# Nanobody design review: a bacterial pyridoxamine 5'-phosphate oxidase N-terminal domain-containing protein

Target sequence: MVVLPEQVCKAWDNRKDAVVFSTADVNGVPNSIYVKSVSRYSESLIVIVDNYFHKTRKNILAGGKASILFITNEGKSYQLKGSVRYLQSGEIYDDMKRWNPSRHPGHAAACLEVEEVYSGSERIA

Starting nanobody, numbered sequentially along the chain: EVQLLESGGGLVQPGGSLRLSCAASGFTFSYYAMSWVRQAPGKGPEWVSGIRAEHGITYYADSVKGRFTISRDNSKNTLYLQMNSLRAEDTAVYYCARDFRRSFSSPLYYSYRGQGTLVTVSS

Backbone model:
């Protein structure tokens, strides 16, 4: 698990729109979704809210790595890769329920534990 | 170099109030979760309160809930702790810390802290 560089924290705060959250099944088949309900929970943890997951939920529960890809308003792209925990209770889940819009179900907090950080194609952490 | 400088401590009667400040420099304050940690004489460090970088959600140890309020002013690079209804058991050196923990319920772990400011609560 790595600490997000300040460059990435700045970029995260300047996200253009939704992030792309990508997972893979046991055979390596990827599934990607757009997500707006995201938060940087700590220096190395990103929470993605399961409001309407389907294949993504199945992939998370089967294990495996995942990524978040986002773009800044200036057109710079960043990718965060790591492992995912699927949390339906506890501090991180309760925290998510405090900021996820109440109109959304908030079934779980998918917590990405960041292991690798990329700026474009270059690994920076 | 990360620098954290606490101030606002002093002697206060039980039931009284104090406001602690922590001036931060050497890093982009707004990117980091911050905590207050205290250490009473002869005791180990005790986490008191924390505040997230994103959304500004606050957390409190059970021993201080309802009495203490953590806040931050990112424009001034300053963390605050408003302490009300002080008790003798609140006597401690209070430290401002950059909190590295995955969650505030995890075992205490932080990467930087200041020199501390002493709060003494006595009659």
């Amino acid at each position: 698990m790595v600490v997000l560089p300040e460059q990435v924290c700045k970029a995260w705060d300047n996200r253009k729109d939704a992030v792309v959250f990508s997972t893979a099944d046991v055979n390596g088949v990827p599934n990607s979704i757009y997500v707006k309900s995201v938060s940087r929970y700590s220096e190395s943890l990103i929470v993605i809210v399961d409001n309407y997951f389907h294949k993504t939920r199945k992939n998370i529960l089967a294990g495996g790595k995942a990524s978040i890809l986002f773009i800044t308003n200036e057109g710079k792209s960043y990718q965060l890769k790591g492992s995912v925990r699927y949390l339906q209770s506890g501090e991180i889940y309760d925290d998510m329920k405090r900021w996820n819009p109440s109109r959304h179900p908030g079934h779980a907090a998918a917590c990405l534990e960041v292991e690798e950080v990329y700026s474009g194609s270059e690994r920076i952490a | 170099e990360v620098q954290l400088l606490e101030s606002g401590g002093g002697l206060v009667q039980p039931g009284g109030s104090l406001r602690l400040s922590c001036a931060a420099s050497g890093f982009t304050f707004s990117y980091y979760a911050m905590s207050w940690v205290r250490q009473a004489p002869g005791k180990g460090p005790e986490w008191v309160s924390g505040i997230r970088a994103e959304h500004g959600i606050t957390y409190y140890a059970d021993s201080v809930k309802g009495r203490f309020t953590i806040s931050r002013d990112n424009s001034k690079n300053t963390l605050y702790l408003q302490m009300n209804s002080l008790r003798a058991e609140d006597t401690a050196v209070y430290y401002c810390a950059r909190d590295f923990r995955r969650s505030f319920s995890s075992p205490l772990y932080y990467s930087y802290r200041g020199q501390g400011t002493l709060v003494t609560v006595s009659s």

Every structure and outcome here is a computed prediction, and none has been measured in a laboratory.

## CDR3 and the CDR1 edge

Design 1 combines Tyr31Lys, Arg101Lys, Arg102Met and Phe104Thr, and is predicted to bind far worse than the starting nanobody. Originally, Tyr31 lies against target Glu6, Cys9 and Lys10, while Arg102 forms a salt bridge with target Glu113. The variant cannot be placed reliably, so lost aromatic packing is only one possible cause.

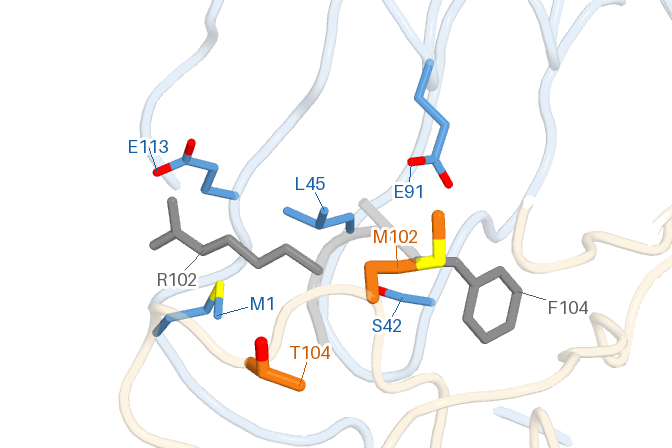
Arg102Met and Phe104Thr overlaid on the earlier pose near target Met1, Leu45, Glu91 and Glu113, with old side chains gray, new ones orange and target residues blue. Only one of the repeated predictions is pictured each time, with dashes for its possible hydrogen bonds; the text counts only contacts that most of the models share.

Design 2, with Phe100Lys and Arg101Gly, is predicted to bind better and becomes the running best. Phe100 rested on target Val3 and Glu43, whereas Lys100 only grazes target Ser42 and Glu43. Position 101 makes little contact either way, and Arg102 loses its salt bridge. These contacts do not explain the gain, though lysine may suit the acidic surroundings and glycine may relax the loop.

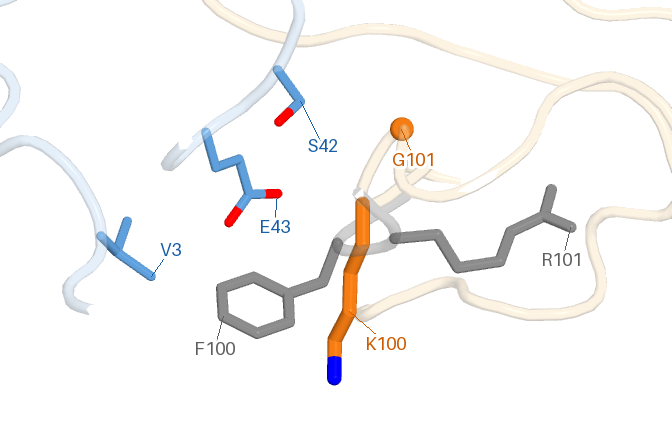
Phe100Lys and Arg101Gly beside target Val3, Ser42 and Glu43.

Design 3 adds Asp99Val and Ser105Thr, leaving predicted binding about the same. Valine, like the aspartate, merely brushes target Glu43. Threonine sits more fully against target Glu91 and Arg102 regains its salt bridge, apparently to little net effect. Neither replacement is kept.

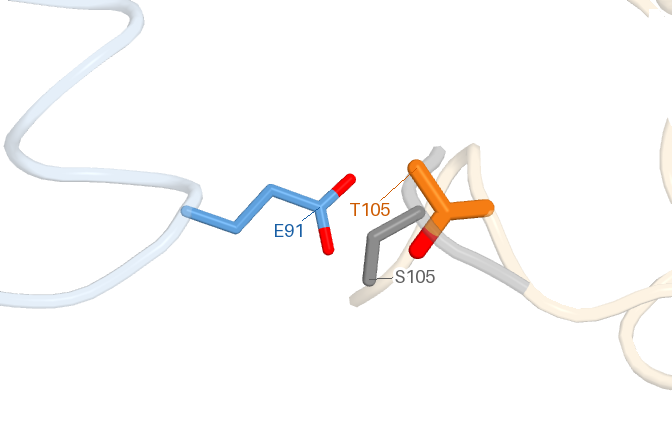
Ser105Thr next to target Glu91.

## The loops facing the target's helices

With Tyr31His, Ile57Thr, Tyr59His and Phe104Pro, design 4 is predicted to bind much worse than the running best. The smaller His31 no longer reaches target Glu6, and Thr57 trades packing against target Trp99 for a hydrogen bond to Asp95. Pro104, which has no backbone NH, loses the bond to target Glu91 and lies against target Arg85 and Leu87. New hydrogen bonds elsewhere seem not to compensate.

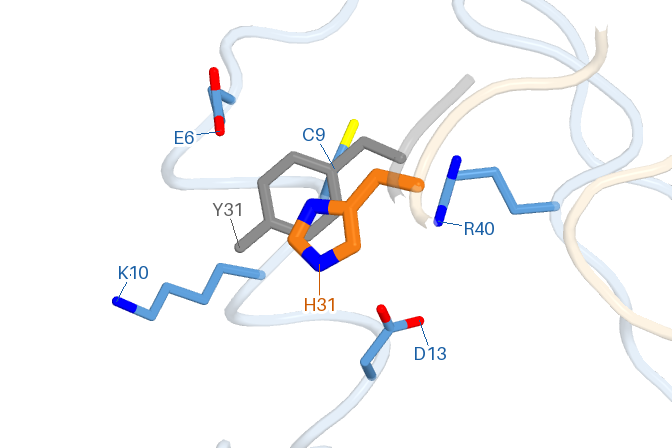
Tyr31His among target Glu6, Cys9, Lys10 and Arg40.

Arg102Phe and Ser105Thr, in design 5, make no appreciable difference to predicted binding. Phe102 settles on target Met1, which the arginine only skimmed, and Thr105 gains a backbone hydrogen bond to target Glu91. The running best remains design 2.

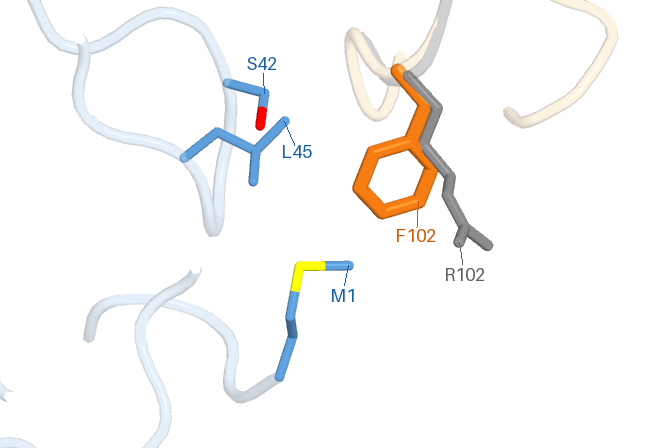
Arg102Phe near target Met1, Ser42 and Leu45.

Design 6 pairs Tyr32Trp with Tyr59Glu and is expected to bind far worse. The two tyrosines hydrogen-bond to target Glu6 and Asp95, respectively, and the variant has no dependable pose. Tryptophan may fit poorly, or glutamate may be repelled by target Asp95.

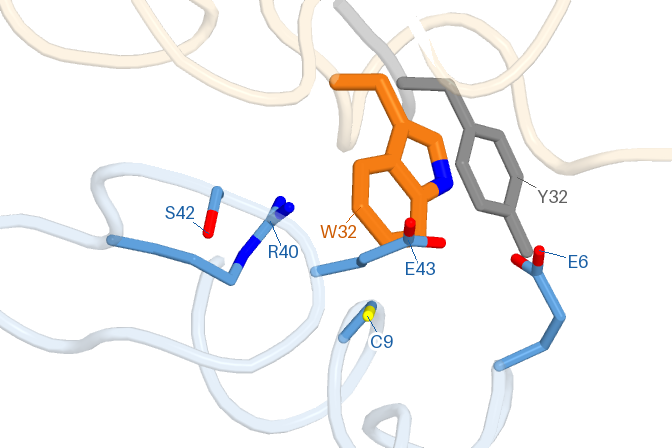
Tyr32Trp beside target Glu6 and Glu43.

Predicted binding is worse for design 7, which carries Tyr32Lys and His55Phe. Lys32 makes only faint contact with target Glu6 and Glu43, suggesting that opposite charge cannot substitute for the tyrosine's packing and hydrogen bond. Phe55 still meets target Trp99 but cannot make the histidine's hydrogen bond to target Ser39. Either loss could matter.

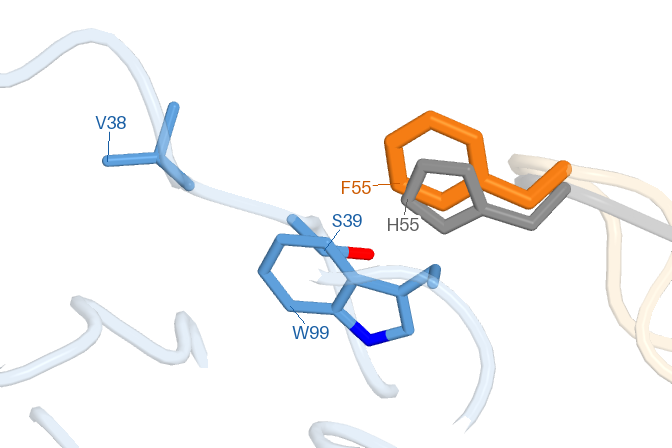
His55Phe with target Val38, Ser39 and Trp99.

Design 8 introduces Thr28Leu, Tyr59His, Ser103Asp and Phe104Trp, and is predicted to bind far worse. Leu28 gives up a side-chain hydrogen bond to target Glu6, while His59 preserves the contacts with target Asp95. Positions 103 and 104 both lose their bonds to target Glu91, although Trp104 gains one to target Tyr41. Repulsion between Asp103 and that glutamate plausibly contributes.

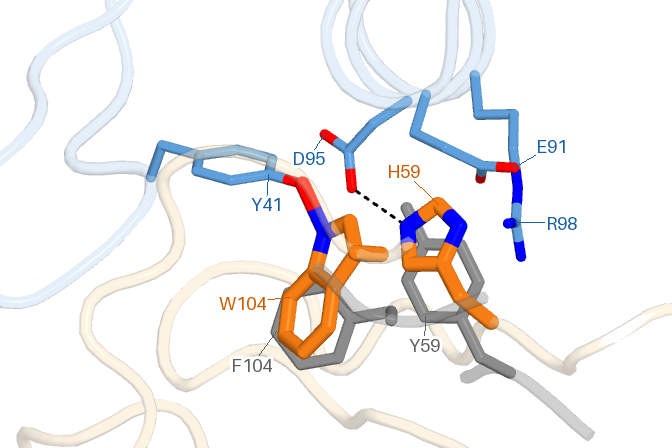
Tyr59His and Phe104Trp near target Tyr41, Glu91 and Asp95.

Arg52His, Ile57Tyr, Gly101His and Phe104Lys give design 9 much worse predicted binding. In the running best, Arg52 hydrogen-bonds to target Ser39 and the Arg40 backbone and pairs with target Asp95, while Ile57 leans on target Arg98 and Trp99. Histidine is probably too short to do the arginine's job, but the variant's placement is too uncertain to tell.

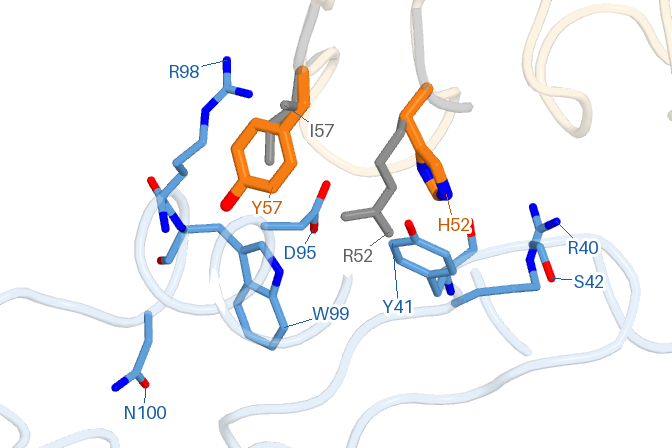
Arg52His and Ile57Tyr overlaid on the earlier pose near target Arg40, Tyr41, Asp95, Arg98 and Trp99.

## CDR3 and CDR2 around target Tyr41 to Leu45

Design 10 combines Arg102Phe, Ser105Thr, Leu108Gly and Tyr109Asp, and is predicted to bind better; all four are carried into the new running best. Where arginine made only glancing contacts, Phe102 lies across target Ser42, Ser44 and Leu45, an uncharged patch suited to a ring. Thr105 packs against target Glu91 and hydrogen-bonds to it through both backbone and side chain.

Those two replacements alone made no difference in design 5, so the gain appears to need one or both changes at 108 and 109. Neither position touches the target consistently, before or after, which suggests an indirect effect on the shape of CDR3.

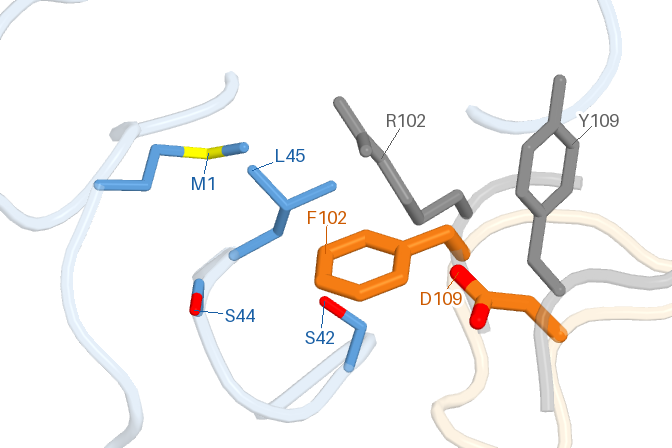
Arg102Phe and Tyr109Asp, with target Met1, Ser42, Ser44 and Leu45.

Design 11 makes the replacements Arg52Lys and Tyr59Phe and is predicted to bind far worse than design 10. There, Arg52 forms salt bridges with target Glu91 and Asp95 and hydrogen-bonds to target Tyr41, while Tyr59 bonds to the same aspartate. No reliable pose emerges for the variant. Keeping the charge and the ring is apparently insufficient without the branched guanidinium group, the hydroxyl, or both.

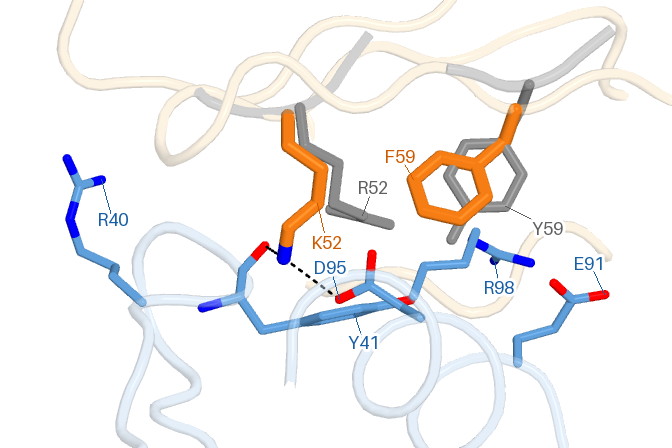
Arg52Lys and Tyr59Phe facing target Tyr41, Glu91 and Asp95.

For design 12, with His55Ala, Lys100Arg, Phe102Met and Thr105His, the prediction is much worse binding. The replacements remove the rings that meet target Trp99 and Leu45 and the hydroxyl that bonds to target Glu91. They also alter Lys100, now paired backbone to backbone with target Glu43. Without a trustworthy pose, the cause remains open.

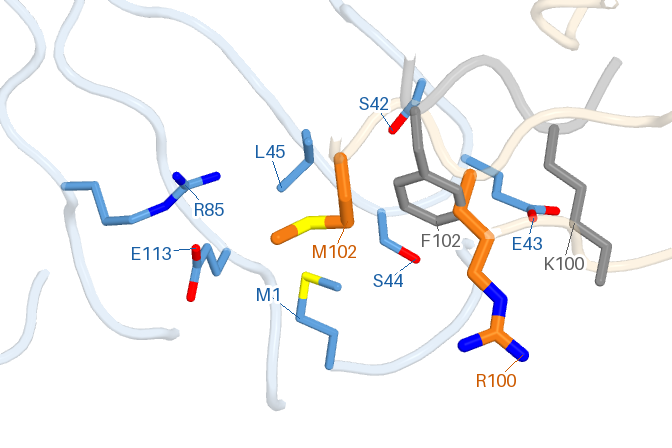
Phe102Met and Lys100Arg near target Ser42, Glu43, Ser44 and Leu45.

Design 13, carrying Ile57Lys and Phe102His, is also expected to bind far worse. Ile57 packs against target Asp95, Arg98 and Trp99, and Phe102 covers the patch at target Leu45. The variant's position is unresolved, but making two hydrophobic contacts more polar may be costly, especially with lysine near target Arg98.

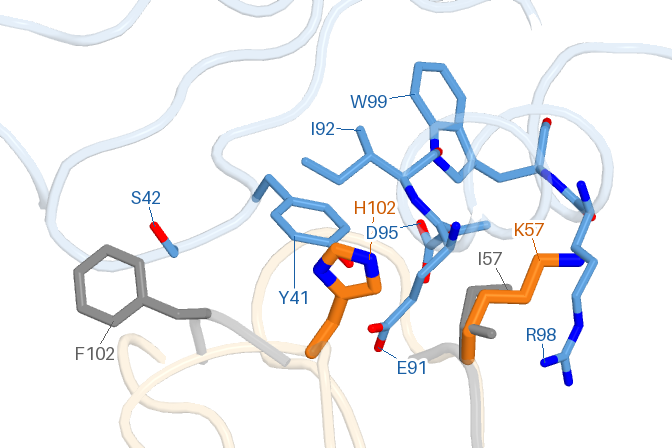
Phe102His and Ile57Lys overlaid on the earlier pose near target Ser42, Asp95, Arg98 and Trp99.

## CDR1 and CDR2 near the target's N-terminal helix

Phe27Asp, Tyr31His, Tyr32Pro and Glu54Lys make up design 14, whose predicted binding is far worse. Glu54 ordinarily forms a salt bridge with target Arg15 and hydrogen-bonds to target Trp12, so lysine could turn attraction into repulsion. CDR1 also loses aromatic side chains, and there is no credible pose to help separate these effects.

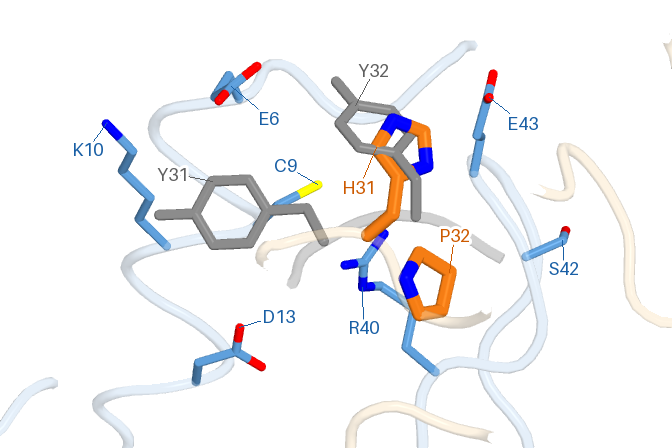
Tyr31His and Tyr32Pro beside target Glu6, Cys9, Lys10 and Glu43.

Design 15 pairs Glu54Asp with Thr105Gly and is predicted to bind much worse. Asp54 stays against target Ser39 and Arg40 but loses target Trp12 and Arg15, probably because it is one methylene shorter. Gly105 lets go of target Glu91, as does the backbone of Phe104. Both sites lose contacts, so neither replacement can be singled out.

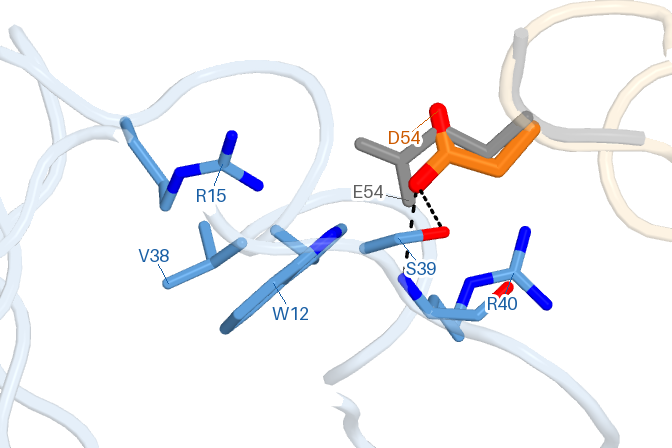
Glu54Asp with target Trp12, Arg15, Ser39 and Arg40.

In design 16, Tyr31His and Phe104Arg lead to far worse predicted binding. His31 exchanges packing against target Glu6 for a hydrogen bond to target Asp13. Arg104 adds a salt bridge to target Glu91, while Arg52 shifts its hydrogen bonds from target Tyr41 to Ser39 and Arg40. The new polar contacts may not repay the lost packing and this rearrangement.

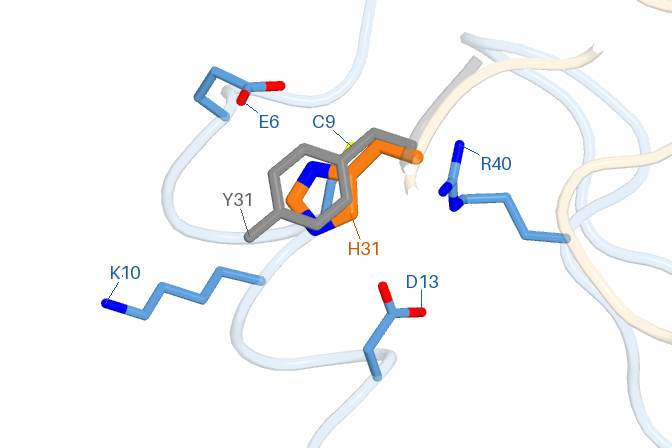
Tyr31His near target Glu6, Cys9, Lys10 and Asp13.

## The whole interface

The overall best is design 10, which is predicted to bind far better than the start. It carries Phe100Lys, Arg101Gly, Arg102Phe, Ser105Thr, Leu108Gly and Tyr109Asp, and its interface is modelled with confidence.

Final sequence: EVQLLESGGGLVQPGGSLRLSCAASGFTFSYYAMSWVRQAPGKGPEWVSGIRAEHGITYYADSVKGRFTISRDNSKNTLYLQMNSLRAEDTAVYYCARDKGFSFTSPGDYSYRGQGTLVTVSS

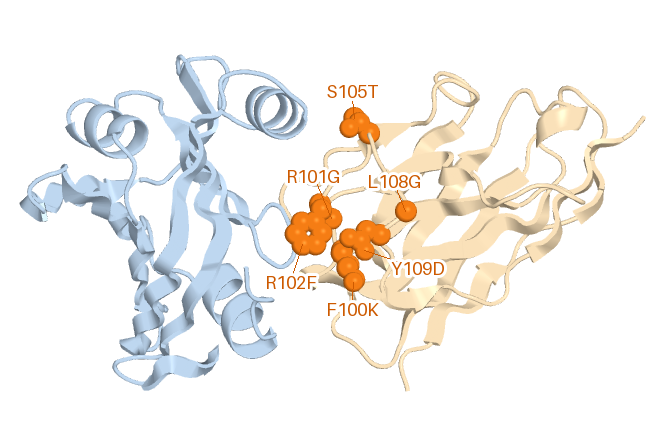
The final complex, with the target pale blue, the binder pale orange and side chains that differ from the start as orange spheres.

The predictions favor keeping the CDR1 and CDR2 contacts while adjusting CDR3. In CDR1, that means tyrosines at 31 and 32, for packing and hydrogen bonding around target Glu6. In CDR2, they favor Arg52 between target Tyr41, Glu91 and Asp95, and Glu54 for its reach to target Trp12 and Arg15. The polar ring of His55 and the hydrophobic Ile57 cover target Trp99, and Tyr59 offers a hydroxyl to target Asp95.

In CDR3, the favored combination has Lys100 beside target Glu43, glycine at 101, Phe102 against target Leu45, and Ser103, Phe104 and Thr105 hydrogen-bonding to target Glu91, with Gly108 and Asp109 making no steady contact.

Because replacements always come in groups, the cautions are inferences. The predictions argue against shortening Arg52 or Glu54, placing like charges together, and trading the packing of Tyr31 or Ile57 for extra polar contacts. Every design that replaces Phe104 is also predicted to bind far worse.